# Shaping a minibinder against a PadR family regulator

A helical tyrosine, offering a ring to pack against and a hydroxyl for hydrogen bonding, marked the binding site on our target, a PadR family transcriptional regulator from Bacillales.

The target sequence: MYELIILGFLMRSVSHGYRIAKIINDMIGPYAKVSSGRLYPLFDKLAQDGFIAMVQGDEDATRQRQYEITEKGRQRFHQLMMDTSTNLGEYRKLFGFKFVFIDLLLPDEQLYLLDHFMNYCQTHIFYINSEIEDLKSRESEIGVNMWASLAIMEQTKSQWQLELQWATKSREQLKLKNSN

The starting minibinder, of 70 residues: SEESRREDEALARRIIADMRRLKAGKEAGGLPFAVIFEADSERYLEILEEMARRNPEFEPYVRELREILE

Predicted starting complex, target first:
């Protein structure tokens, strides 16, 4: 997840590691934080693997390091953007990060990612509907009030419906941008 | 419910449309789409088969996907 974000910002311009780290922390919200002790080793690993290269030779402070993406890094970024088979448990969040960089993809690739995410949302709705039906059947059979469980399932379904609506609108907007 | 049925049919139709597009991309020589097509095909078939198990009127979508995968 953070590998994608780092490479994505470096796709746009040469940047300092501390600026990217700040952006990542702003993106993950007020209750989550990723420390420099987790992020700077990732910059080091990406450099070691040849995906990024240090541009300025300020050797005394990792916070001052400036990086640029390599051709291998551009290929890695594209691979990460198009990978829809991993991290499915956290894919709602991962898709949000992909969408920030979606303009870096070809039009057919953009539409694939949106259509995949719309299917991802609707799959959640399908399984939630199935769970609601199953729970209602057990409630009737057992005689136990499942109101709170049903209420949470309905609320979760509504969240996925809202996400689906947003993704649908975003797909239409991308098609319009690509026509101009 | 009828709302749930409409939502499930929308998903089934989108799966079919998406897999057709992926197959066309794969056949045009797009390597990323060939890998994606293989990864998506197993997952989407499982989803459609579960739909058809719960509601047999979705069986035509299972058959259509199997034809696409041929």
């Amino acid at each position: 997840m953070y590998e994608l974000i780092i490479l994505g910002f470096l796709m746009r311009s040469v940047s300092h590691g501390y600026r990217i780290a700040k952006i990542i922390n702003d993106m993950i919200g007020p209750y989550a934080k990723v420390s420099s002790g987790r992020l700077y080793p990732l910059f080091d690993k990406l450099a070691q693997d040849g995906f990024i290269a240090m541009v300025q030779g300020d050797e005394d402070a990792t916070r001052q390091r400036q990086y640029e993406i390599t051709e291998k890094g551009r290929q890695r970024f594209h691979q990460l953007m198009m990978d829809t088979s991993t991290n499915l448990g956290e894919y709602r969040k991962l898709f949000g990060f992909k969408f920030v960089f979606i303009d870096l993809l070809l039009p057919d690739e953009q539409l694939y990612l949106l259509d995949h995410f719309m299917n991802y949302c609707q799959t959640h709705i399908f399984y939630i509907n199935s769970e609601i039906e199953d729970l209602k059947s057990r409630e009737s059979e057992i005689g136990v009030n499942m109101w709170a469980s049903l209420a949470i399932m309905e609320q979760t379904k509504s969240q996925w419906q809202l996400e689906l609506q947003w993704a649908t609108k975003s797909r239409e907007q991308l098609k319009l941008k690509n026509s101009n | 419910s009828e709302e749930s049925r409409r939502e499930d049919e929308a998903l089934a139709r989108r799966i079919i449309a998406d897999m057709r597009r992926l197959k066309a991309g794969k056949e045009a020589g797009g390597l990323p789409f060939a890998v994606i097509f293989e990864a998506d095909s197993e997952r989407y078939l499982e989803i459609l088969e579960e739909m058809a198990r719960r509601n047999p009127e979705f069986e035509p979508y299972v058959r259509e996907l199997r034809e696409i995968l041929e």

That tyrosine was the target's Tyr112, and the binder laid two helices across it and the neighboring surface. Every structure and binding verdict here was a prediction, untested by experiment.

## 1. Glu7 to Asp, Arg54 to Met

Changing Glu7 to Asp in the binder's first helix and Arg54 to Met in its second was predicted to impair binding. Glu7 had hydrogen-bonded to target Asn129 and Gln161 and paired with Lys157, while Arg54 had formed salt bridges with target Glu133 and Asp134. Lost reach or lost charge could explain the result, but the mutant could not be placed reliably.

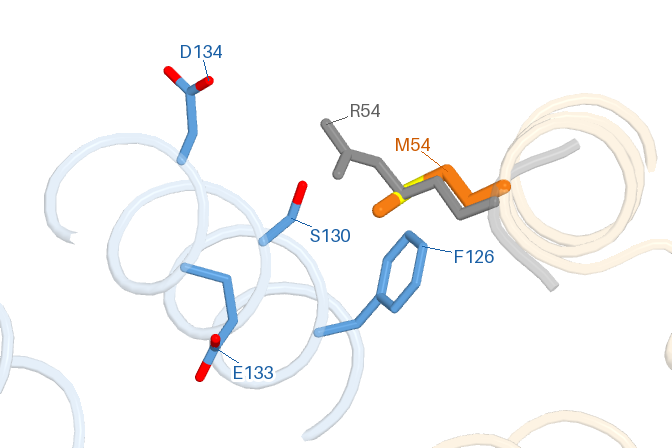
Arg54 to Met, with the old side chain gray, the new one orange, and target Phe126, Ser130, Glu133 and Asp134 blue. Here and below, any dashes link polar atoms that lie close in one sampled model; the text counts only contacts that most of the models share.

## 2. Pro32 to His

Pro32 to His, in the second helix, left predicted binding essentially unchanged. Proline had grazed target His78, and histidine merely brushed target Glu109. The starting design remained the current lead.

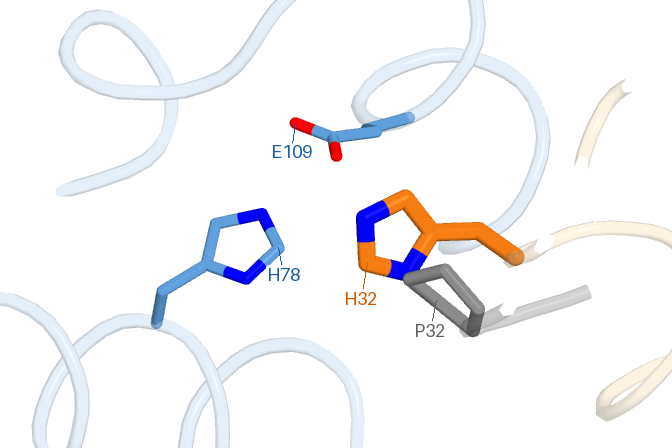
Pro32 to His, beside target His78 and Glu109.

## 3. Tyr44 to Asp, Arg54 to Ile

Together, Tyr44 to Asp and Arg54 to Ile were predicted to destabilize the complex. From the second helix, Tyr44 had rested against target Asn119 and hydrogen-bonded to it. Aspartate is much shorter, and isoleucine cannot replace Arg54's salt bridges, although no dependable structure showed what became of either.

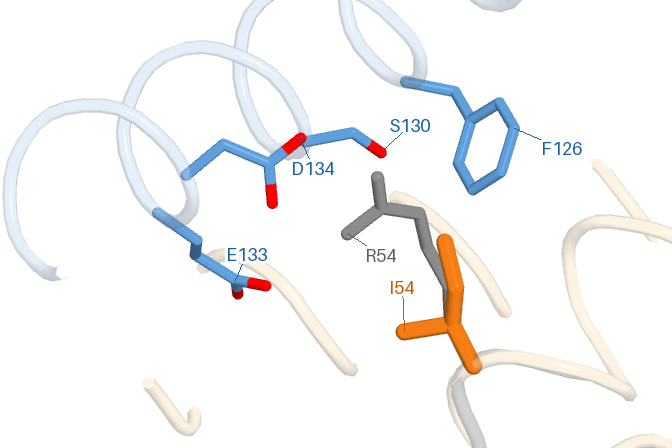
Arg54 to Ile, overlaid on the earlier pose near target Phe126, Ser130, Glu133 and Asp134.

## 4. Leu11 to His, Asp40 to Leu

The mutant combining Leu11 to His with Asp40 to Leu was predicted to impair binding severely. Leu11, in the first helix, had lain against target Asn119 and Gln122. Asp40, in the second, had made a hydrogen bond to target Tyr112 that a leucine side chain cannot supply. The binder's placement became uncertain, and neither mutation could be blamed alone.

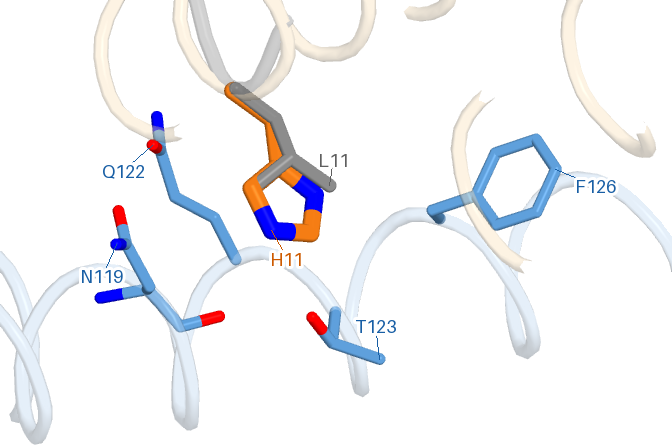
Leu11 to His, overlaid on the earlier pose near target Asn119, Gln122, Thr123 and Phe126.

## 5. Leu11 to Asn, Arg43 to Glu

With Leu11 to Asn and Arg43 to Glu, the prediction was a strongly destabilized complex. No trustworthy arrangement emerged. Possible causes were the loss of leucine's nonpolar packing and the charge reversal in the second helix, where Arg43 had hydrogen-bonded to target His116.

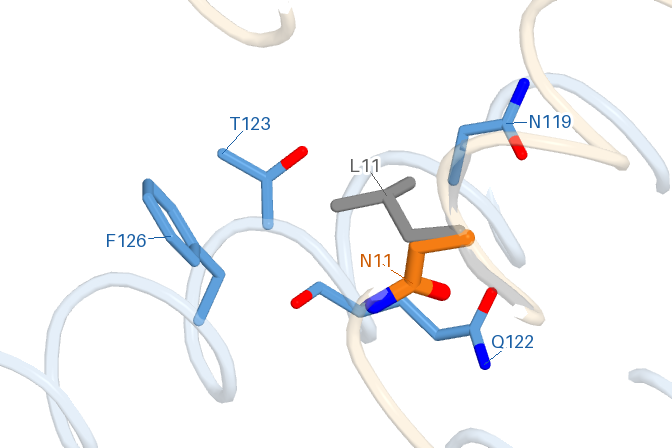
Leu11 to Asn, overlaid on the earlier pose near target Asn119, Gln122, Thr123 and Phe126.

## 6. Asp40 to Gln, Arg43 to Leu

Asp40 to Gln with Arg43 to Leu was predicted to impair binding greatly. These neighbors, a helical turn apart, had hydrogen-bonded to target Tyr112 and His116, respectively. Replacing both perhaps dismantled a polar patch, but the model was too uncertain to show new contacts.

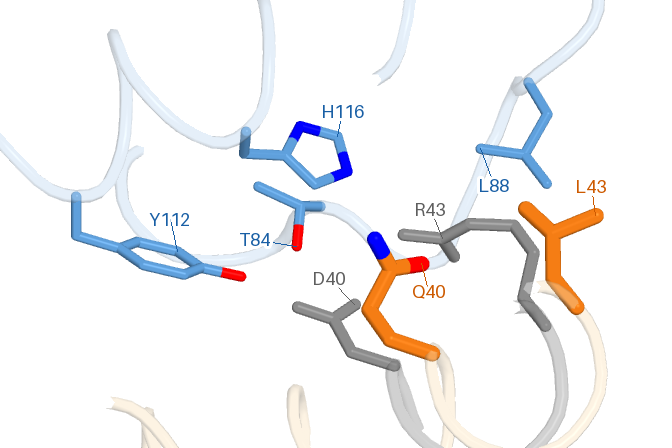
Asp40 to Gln and Arg43 to Leu, with target Thr84, Leu88, Tyr112 and His116.

## 7. Arg14 to Asn

Arg14 to Asn, in the first helix, was predicted to improve binding, and this mutant became the current lead. Arginine had leaned on target Met118 and Asn119 and hydrogen-bonded to Asn119 and Gln122. Asparagine kept only the bond to Gln122, while binder Leu11 traded target Asn119 for Phe126. A compact amide may have let the helix settle more comfortably, though the contacts alone did not explain the gain.

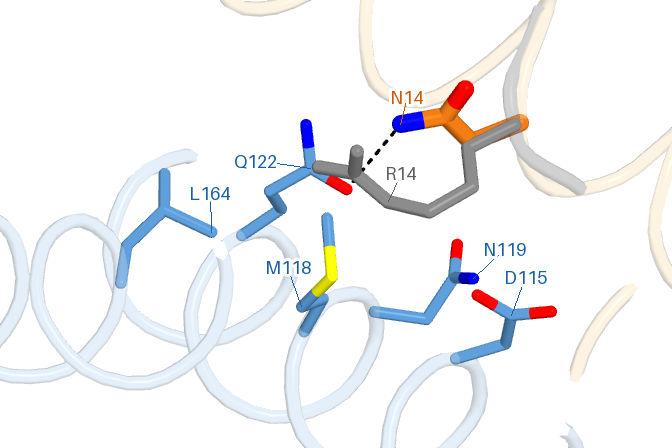
Arg14 to Asn, among target Asp115, Met118, Asn119 and Gln122.

## 8. Glu7 to Pro, Ile47 to Val

Introducing Glu7 to Pro and Ile47 to Val was predicted to destabilize the complex. Valine preserved the second helix's contact with target Thr123, whereas proline gave up the links to target Asn129, Lys157 and Gln161. Proline also disrupts helices, making it the likelier cause, although it was not tested alone.

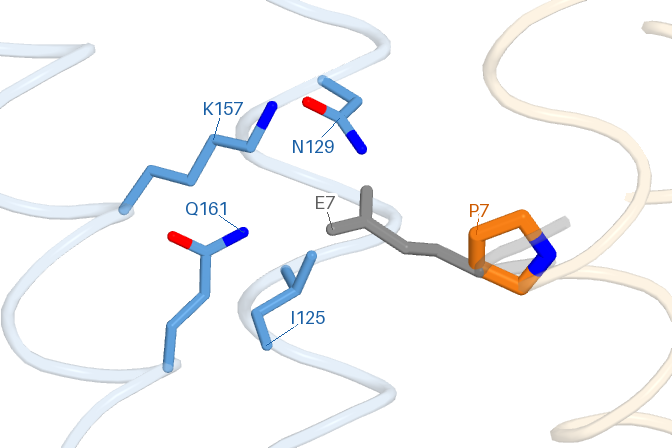
Glu7 to Pro, facing target Ile125, Asn129, Lys157 and Gln161.

## 9. Asp8 to Ser, Gly30 to Arg

Asp8 to Ser in the first helix, with Gly30 to Arg in the loop, was predicted to stabilize the complex greatly. Both mutations entered the current lead. Serine barely reached target Phe126, which aspartate had lain against. Where glycine had made no lasting contact, arginine formed salt bridges with target Asp108 and Glu109. That pairing plausibly helped, as might removing a charge from beside an aromatic ring.

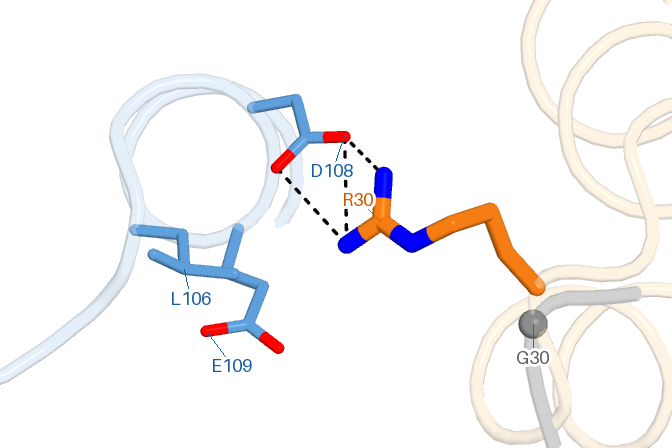
Gly30 to Arg, beside target Leu106, Asp108 and Glu109.

## 10. Ile36 to Lys

In the second helix, Ile36 to Lys was predicted to impair binding. Lysine kept isoleucine's contact with target Tyr112, touched Met82 and hydrogen-bonded to its backbone. Elsewhere, however, binder Asp18 lost its hydrogen bond to target Asn119, and binder Tyr44 lost its packing there. Those losses may have outweighed the local gain.

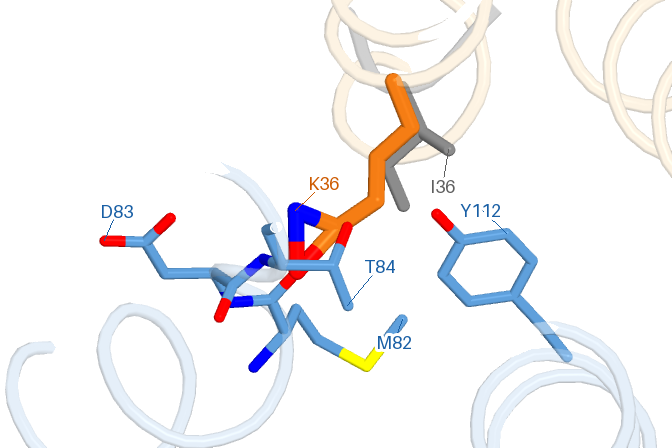
Ile36 to Lys, with target Met82, Asp83, Thr84 and Tyr112.

## 11. Pro32 to Thr, Ile36 to Lys

Pairing Pro32 to Thr with Ile36 to Lys was predicted to improve binding, and both joined the current lead. Threonine only skimmed target His78 and Met82. Lysine again reached the Met82 backbone and Tyr112, now without the losses at target Asn119. Since lysine alone had been unfavorable, replacing the rigid proline may have let the helix accommodate it.

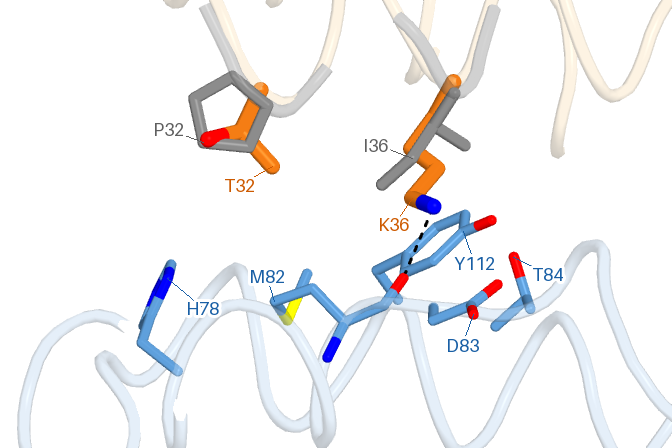
Pro32 to Thr and Ile36 to Lys, near target His78, Met82, Thr84 and Tyr112.

## 12. Leu11 to Phe, Asp40 to Glu

For Leu11 to Phe with Asp40 to Glu, the prediction was sharply impaired binding. Phenylalanine added target Asn119 and Thr123 to leucine's contacts, but glutamate lost the hydrogen bond to target Tyr112. Binder Phe33 also left Tyr112, and binder Arg43 lost its bond to target His116. Either larger side chain may have disturbed the fit.

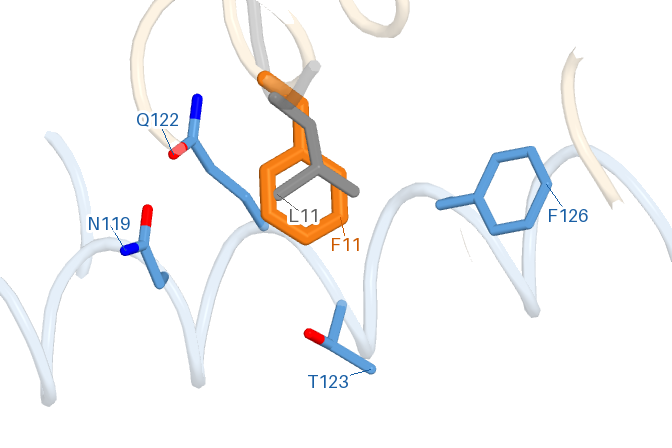
Leu11 to Phe, among target Asn119, Gln122, Thr123 and Phe126.

## 13. Arg30 to Leu

The loop mutation Arg30 to Leu was predicted to destabilize the complex severely. The salt bridges to target Asp108 and Glu109 vanished, leucine found no steady partner, and binder Phe33 came away from those acids and Tyr112. This isolated change suggested that arginine secured the loop and the adjoining helix.

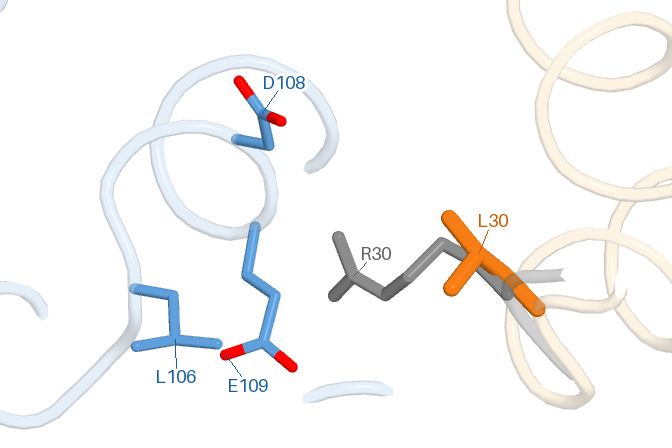
Arg30 to Leu, beside target Leu106, Asp108 and Glu109.

## 14. Phe33 to Arg, Ile47 to Phe

Phe33 to Arg and Ile47 to Phe, both in the second helix, were predicted to impair binding drastically. Phe33 had covered target Asp108, Glu109 and Tyr112, and Ile47 had met target Thr123. Lost packing at position 33 or crowding at 47 was plausible, but without a credible bound structure the cause stayed open.

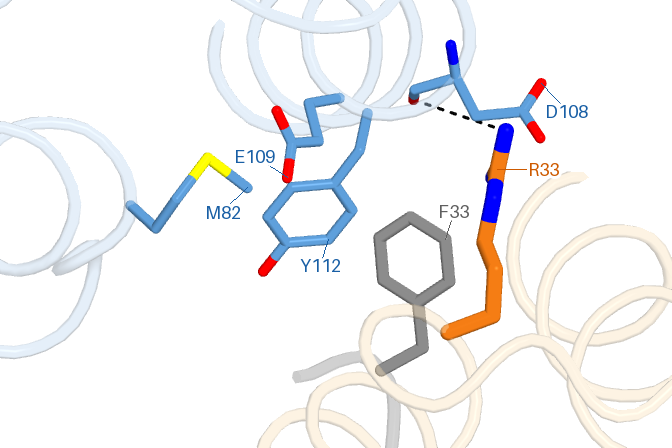
Phe33 to Arg, with target Met82, Asp108, Glu109 and Tyr112.

## 15. Leu11 to His, Phe33 to Leu

The mutant combining Leu11 to His with Phe33 to Leu was predicted to stabilize the complex and became the current lead. Histidine hydrogen-bonded to target Asn119 and nestled against Gln122 and Thr123, where leucine had touched Gln122 and Phe126. Leu33 retained only target Asp108. A polar ring may suit those amides, though neither mutation was isolated. In hindsight, mutant 4 may have suffered from losing Asp40, or from its different background.

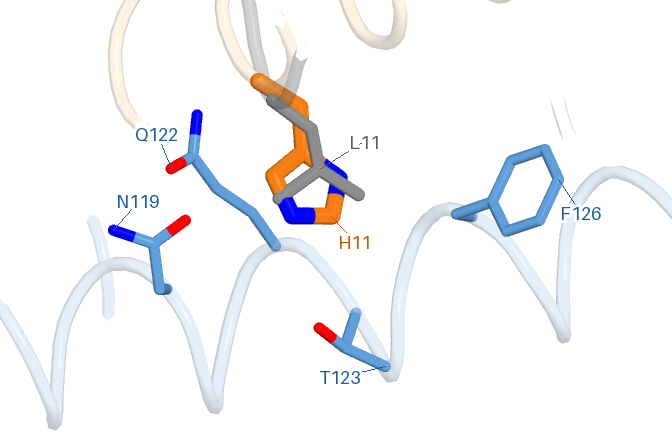
Leu11 to His, among target Asn119, Gln122, Thr123 and Phe126.

## What this target wanted

Mutant 15 was the best overall, predicted to bind far better than the starting design.

Its sequence: SEESRRESEAHARNIIADMRRLKAGKEAGRLTLAVKFEADSERYLEILEEMARRNPEFEPYVRELREILE

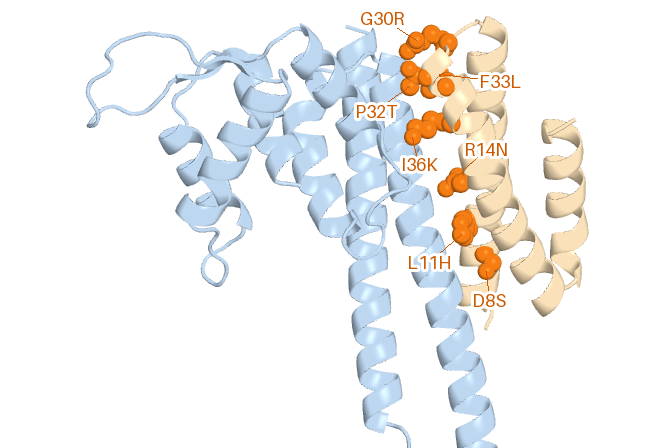
The whole final complex, with the target pale blue, the binder pale orange, and side chains that differ from the start as orange spheres.

The predictions favored complementary charges at both ends of the interface. The clearest case was binder Arg30 against target Asp108 and Glu109. Paired mutations also supported keeping binder Arg54 by target Glu133 and Asp134, and binder Glu7 by target Lys157.

In between, the models preferred well-fitted hydrogen-bonding side chains, with the binder's Asn14, His11 and Asp40 meeting the target's Gln122, Asn119 and Tyr112, respectively. Binder Lys36 reached the target's Met82 backbone, but was favored only alongside Thr32. The binder's Leu22, Leu33, Tyr44, Ile47 and Met51 supplied the surrounding packing.

The predictions argued against trading Arg30 for a nonpolar residue and, less cleanly, against replacing Asp40, putting proline at position 7, or placing phenylalanine at 11 or 47. They tended to reward a new contact when the rest of the interface stayed largely in place.